The target is a DUF3764 domain-containing protein from Chloroflexota.

Target sequence: MSTIMVINNTVEDYDRWRAIFDSQKDARLEYGIVQKALYQNKAEPNKVIGIFEVEDMARVQAYMKHIEEAGIMDDAGLIDNQATPVNDVS

Starting binder: NEEELEFKIFNLTQEIMILRMIIRHITKIMKKMEKELEKGGGSPEAKKKYKKAKKFFEKQKKKLKKEIKELKKELKKAEKMLKKLQQ

This is the structural model for those sequences.
Amino acid sequence: MSTIMVINNTVEDYDRWRAIFDSQKDARLEYGIVQKALYQNKAEPNKVIGIFEVEDMARVQAYMKHIEEAGIMDDAGLIDNQATPVNDVS
Amino acid sequence: NEEELEFKIFNLTQEIMILRMIIRHITKIMKKMEKELEKGGGSPEAKKKYKKAKKFFEKQKKKLKKEIKELKKELKKAEKMLKKLQQ
């Protein structure tokens, strides 16, 4: 059963992070991670909120390990991350 | 519950990965400083500044490694709890 995950990220530079984030679309899909939405904080442009549907958390963990080992995470400039499961109550 | 533990494990893992990334970044900065000192001929004043900066960065790396060790303990506890719930 899939899960909806809210990701709160703080990054060093939005444009640099965004280019790398966009380049990883196909990789995320291979790990069962589907972007549903992406928001940028109006007052703090380096704070980003992402909404993802994920197949299972074990696959998400495998994806994050992959990007760390490949050096992709270092290039993206991630400062902080918080993931929260949510229900769709709309 | 199981989902709460799964997200706790993910968030702890992400925090550890971020701290490891900061350590790698610090290491790159220190290597750059060492190369620039060698290129600049290594005046006594430049060597003293480099040694002071190196001491500061090594202290920061040690603090981060200690924090990672503490987070790994929490991660291990959460992983044990999840394994028990799944039995």

Every structure and outcome here was predicted by computation, and none was measured in a lab.

Against the starting design, the first incumbent, F7N was predicted to leave a far poorer binder. F7, on the binder's first helix, had packed against the target's strand residues T3, M5, A83, T84 and P85 and helical M57. The mutant could not be placed with confidence, probably because small, polar asparagine cannot cover that largely nonpolar patch.

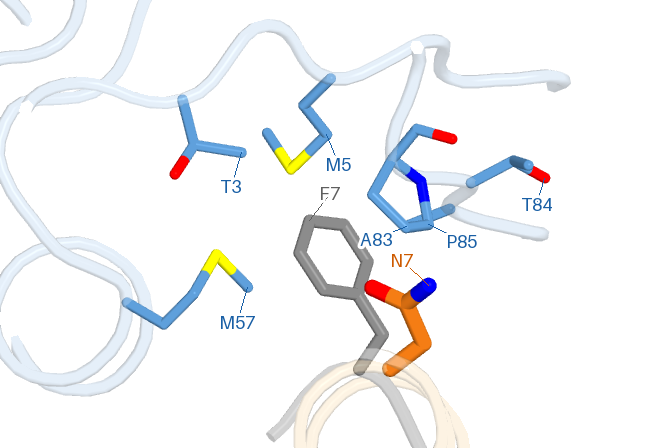
F7N overlaid on the earlier pose near target M5, M57 and P85, with the old side chain gray, the new one orange and target residues blue. Dashes in these pictures mark polar contacts in a single prediction; the text counts only contacts that most of the models share.

The F7K/F10S mutant's predicted affinity fell sharply. Binder F10, a turn beyond F7, had rested on target M57, V60, Q61, M64 and A83. Again no reliable pose emerged. Trading both rings for a charge and a small hydroxyl presumably stripped away much of the hydrophobic contact, though neither mutation could be blamed individually.

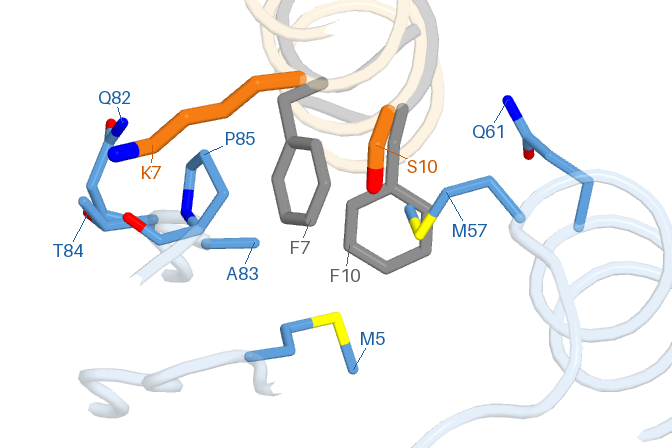
F7K and F10S overlaid on the earlier pose near target M5, M57, Q61 and A83.

Given M21V, the binder was expected to bind better. Farther along the same helix, methionine had reached target M73, D74 and loop residue L78, whereas valine touched just D74. The contacts did not explain the gain, and this mutant became the incumbent.

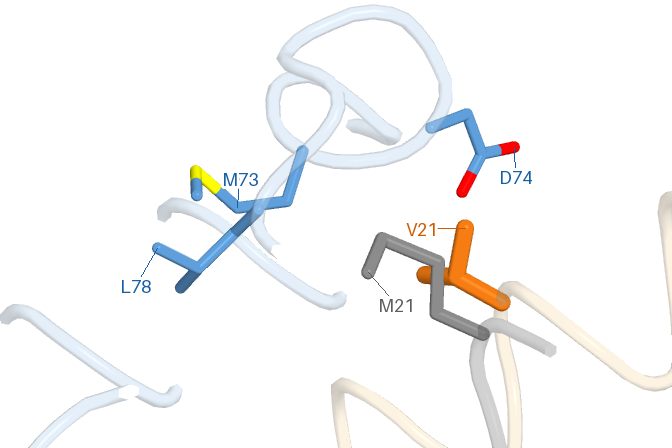
M21V beside target M73, D74 and L78.

Compared with the incumbent, I9H with M17H was predicted to weaken binding. Binder position 9 only grazed target Q61 with either residue. M17 had packed on target E68 and M73, but histidine kept only M73. Binder Q14 also lost target M64, and binder R20 its salt bridge to E68. The polar ring at 17 seemed the likelier cause, although it was not tested alone.

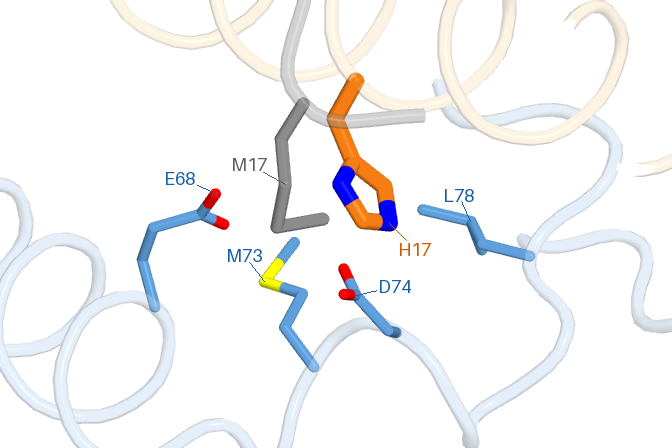
M17H beside target E68, M73, D74 and L78.

The Q14M mutant's modelled affinity increased. In the middle of the binding face, methionine touched target M64 and N81 just as glutamine had, while binder F10 gained contact with target M5. A nonpolar chain of similar length plausibly suited M64 better and avoided burying an amide. Q14M joined M21V in the incumbent.

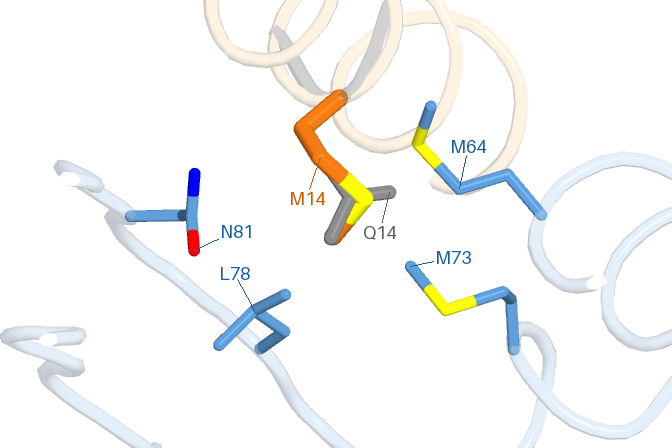
Q14M among target M64, M73, L78 and N81.

With F7L and N11Y, the binder was expected to bind worse. Leucine merely brushed target P85, abandoning the rest of F7's patch. Binder N11 had hydrogen-bonded to target N81 and the backbone of A83, but tyrosine lay against P85 instead. The pose shifted, and binder E3 and E6 lost their contacts. Either mutation could have unseated this end of the helix.

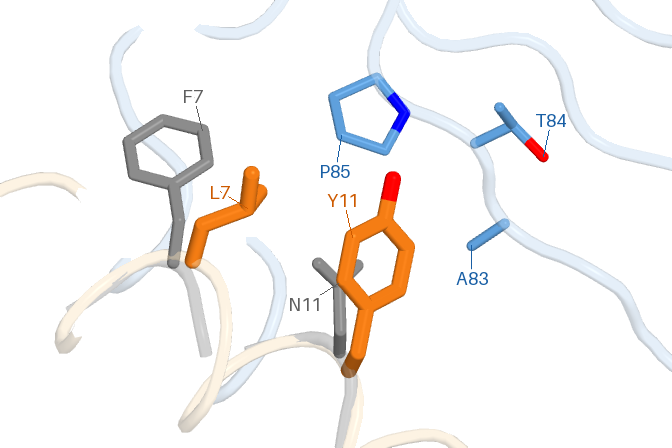
F7L and N11Y near target A83, T84 and P85, with the old binder overlaid on the new pose.

H25L left predicted binding about level with the incumbent's. At the far end of the interface, binder H25 had hydrogen-bonded to the backbone of target D74, while leucine found no lasting partner. The bond from binder N11 to target N81 also disappeared, so neither bond seemed essential. Histidine stayed.

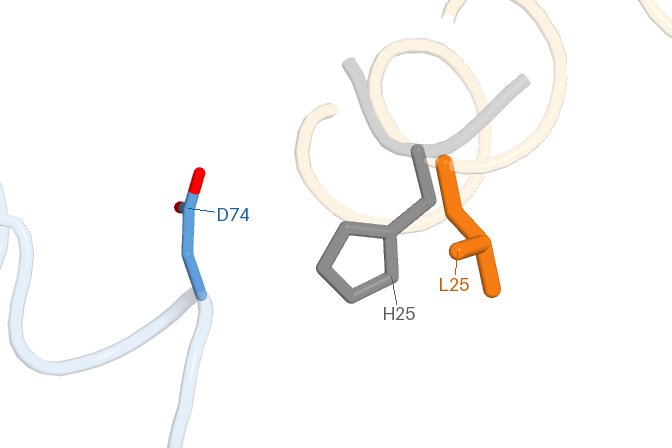
H25L beside target D74.

The F7I mutant's computed affinity was roughly maintained. Isoleucine gave up target T3 and T84 but held M5, M57, A83 and P85, and binder E3 now packed on T3. An aromatic ring was apparently unnecessary if a hydrophobic side chain still fitted the nonpolar part of the patch. The incumbent kept F7.

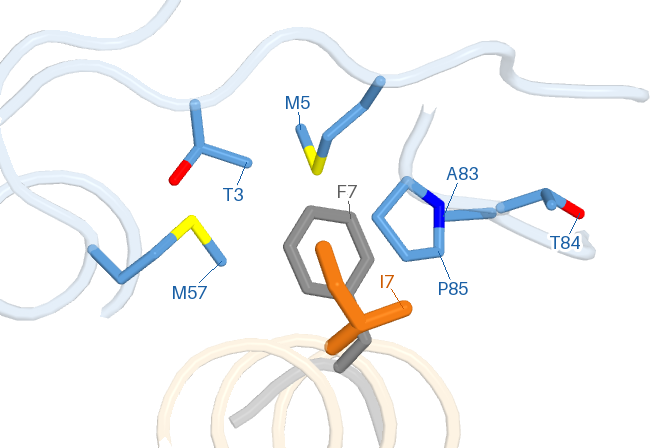
F7I against target T3, M5, M57, A83, T84 and P85.

Given E3R, the binder was expected to bind much as before. Near the binder's N-terminus, arginine preserved glutamate's hydrogen bond to target T3 and contact with P85. It added packing on T3, while binder F10 lost target M57. Charge seemed to matter little beside these neutral residues, and E3 remained.

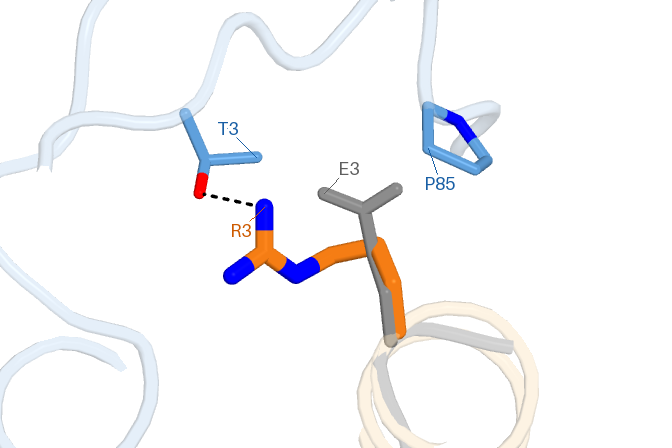
E3R beside target T3 and P85.

Against the incumbent, E6D was predicted to make little difference. Both acids packed on target M57 at the edge of the interface, suggesting that the extra length of glutamate contributed little. The mutation was not kept.

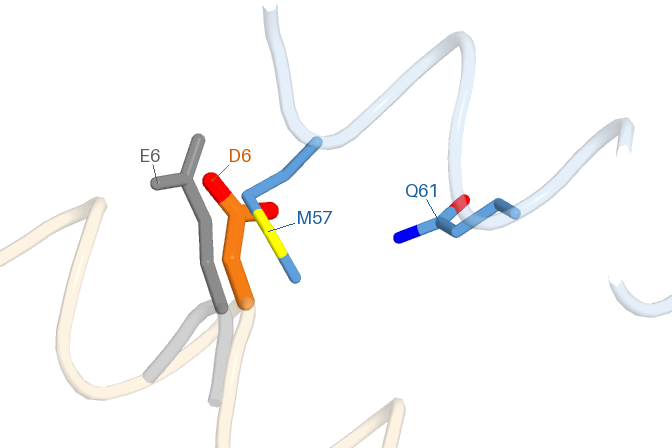
E6D beside target M57 and Q61.

The V21K mutant's predicted affinity held about steady. In the incumbent, V21 now touched both target M73 and D74. Lysine retained these and added a salt bridge to target E12 and a hydrogen bond to the L78 backbone. Binder R24 also paired with target E68, but binder E3 and H25 lost their hydrogen bonds. Those losses, or the cost of drawing a charge out of water, may have offset the gains. Valine stayed.

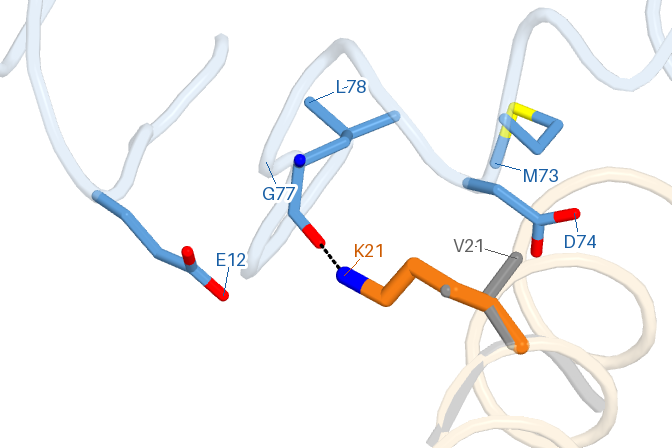
V21K among target E12, M73, D74 and L78.

With N11M and V21K together, the binder was expected to bind worse. Lysine repeated its contacts, and since it had been neutral alone, suspicion fell on N11M. Methionine still touched target A83 but lost Q82 and the hydrogen bonds to N81 and the A83 backbone. The N81 bond had been lost harmlessly with H25L, so the backbone bond was probably the more valuable.

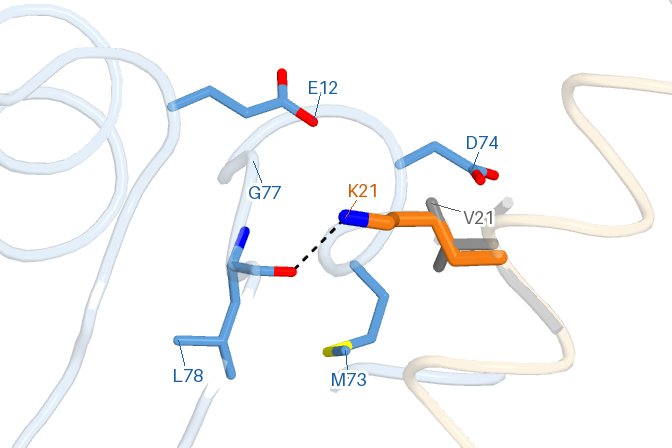
V21K, in the double mutant, among target E12, M73, D74 and L78.

Relative to the incumbent, F7W was predicted to give a much poorer binder. Tryptophan kept target M5, M57, A83 and P85 and reached V54, but left T3 and T84. Binder E3 came away from the target, and binder N11 lost its bond to N81. Since isoleucine had also left T3 and T84 without penalty, the likelier trouble was a ring too bulky for the site.

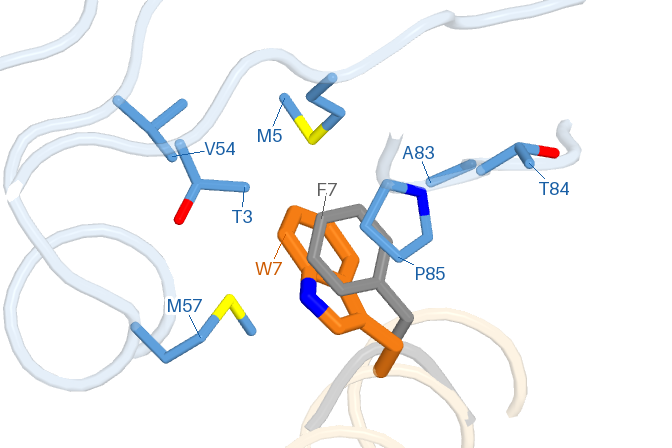
F7W among target T3, M5, V54, M57, A83 and P85.

The N11I/E15H mutant's modelled affinity dropped steeply. Isoleucine, whose side chain cannot hydrogen-bond, left the target's N81–A83 strand for M5 and M57. Binder position 15, previously without a stable contact, now skimmed that strand. The pose moved, detaching binder E3 and E6. This fitted the idea that N11 holds the helix in register, though E15H may have contributed.

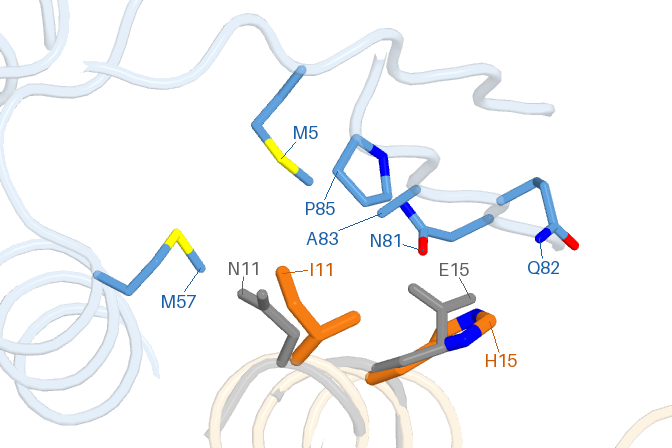
N11I and E15H near target M5, M57, N81 and A83, with the old binder overlaid on the new pose.

Given E6M, the binder was expected to bind about equally well. Methionine packed on target M57 as glutamate had, while binder F10 lost target M5 and binder N11 its bond to N81. Position 6 seemed too peripheral to reward a hydrophobic residue, and E6 was retained.

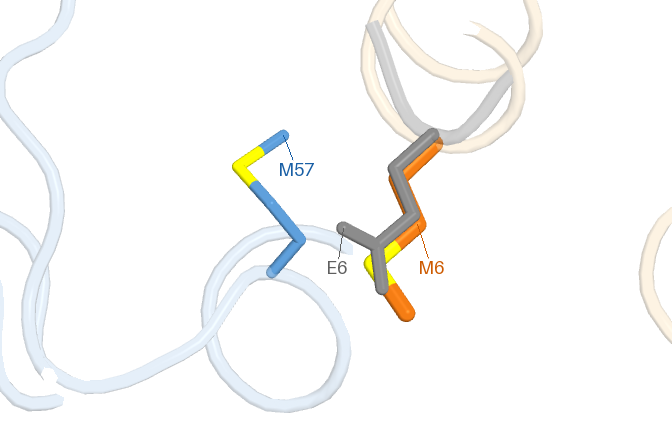
E6M beside target M57.

Against the incumbent, F10W with M14I was predicted to leave a weaker binder. Tryptophan held target I7, V60, M64 and A83 but lost F10's contacts with M5 and M57. Isoleucine kept target N81 but no longer reached M64. A larger ring and a shorter, branched chain may each have fitted less well, but their effects were not separated.

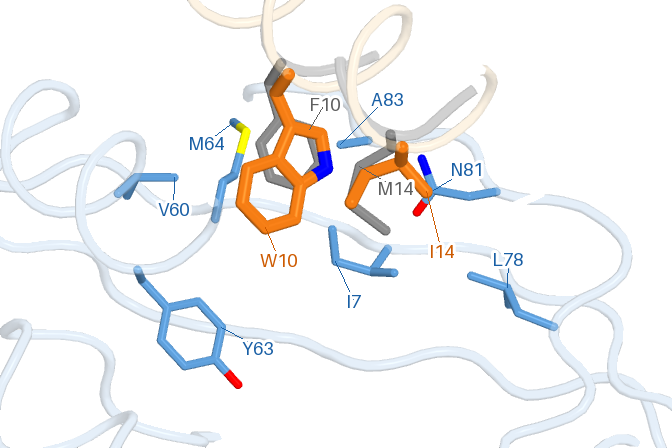
F10W and M14I among target I7, V60, M64, N81 and A83.

The M17I/I18M mutant's predicted affinity rose. At binder position 17, isoleucine kept target E68 and M73 and exchanged I67 for M64. At 18, methionine kept target L78 and D80 and exchanged I79 for N81. Binder R24 gained a salt bridge to target E68, while binder E3 and N11 lost their bonds to T3 and N81. The swap may have matched these nonpolar side chains better to the surface, though neither could be credited alone. Both were carried forward.

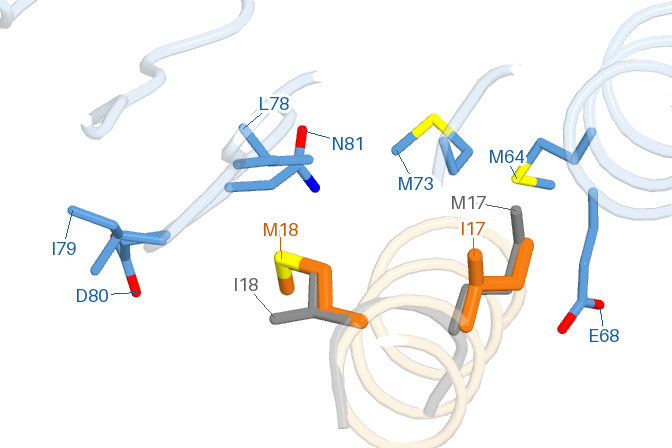
M17I and I18M among target M64, E68, M73, L78, D80 and N81.

The best design overall combined Q14M, M17I, I18M and M21V. It had a confidently modelled interface and was predicted to bind far better than the start.

Final binder: NEEELEFKIFNLTMEIIMLRVIIRHITKIMKKMEKELEKGGGSPEAKKKYKKAKKFFEKQKKKLKKEIKELKKELKKAEKMLKKLQQ

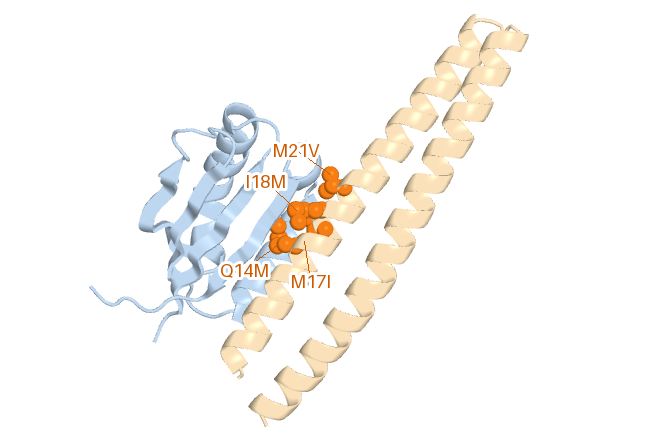
The final complex, with the target pale blue, the binder pale orange and side chains that differ from the start as orange spheres.

For this target, the predictions favored a helix with a well-fitted hydrophobic face. Binder position 7 did best with phenylalanine or isoleucine over target M5, M57, A83 and P85, and position 10 with phenylalanine against M5, I7, V60 and M64. Beside them, the models preferred asparagine at 11, bonded to the target's A83 backbone. Methionine at 14, the pairing of isoleucine at 17 with methionine at 18, and valine at 21 continued the face across target M64, M73 and L78. Binder R20 and R24 complemented the target's acidic E68 and D74, though neither was mutated.

Binder positions 3, 6 and 25 tolerated the changes tried, and lysine at 21 added polar contacts without a predicted benefit. The predictions argued against a polar residue or tryptophan at 7 and, less firmly because the evidence came from double mutants, against replacing F10 or N11 or placing histidine at 17.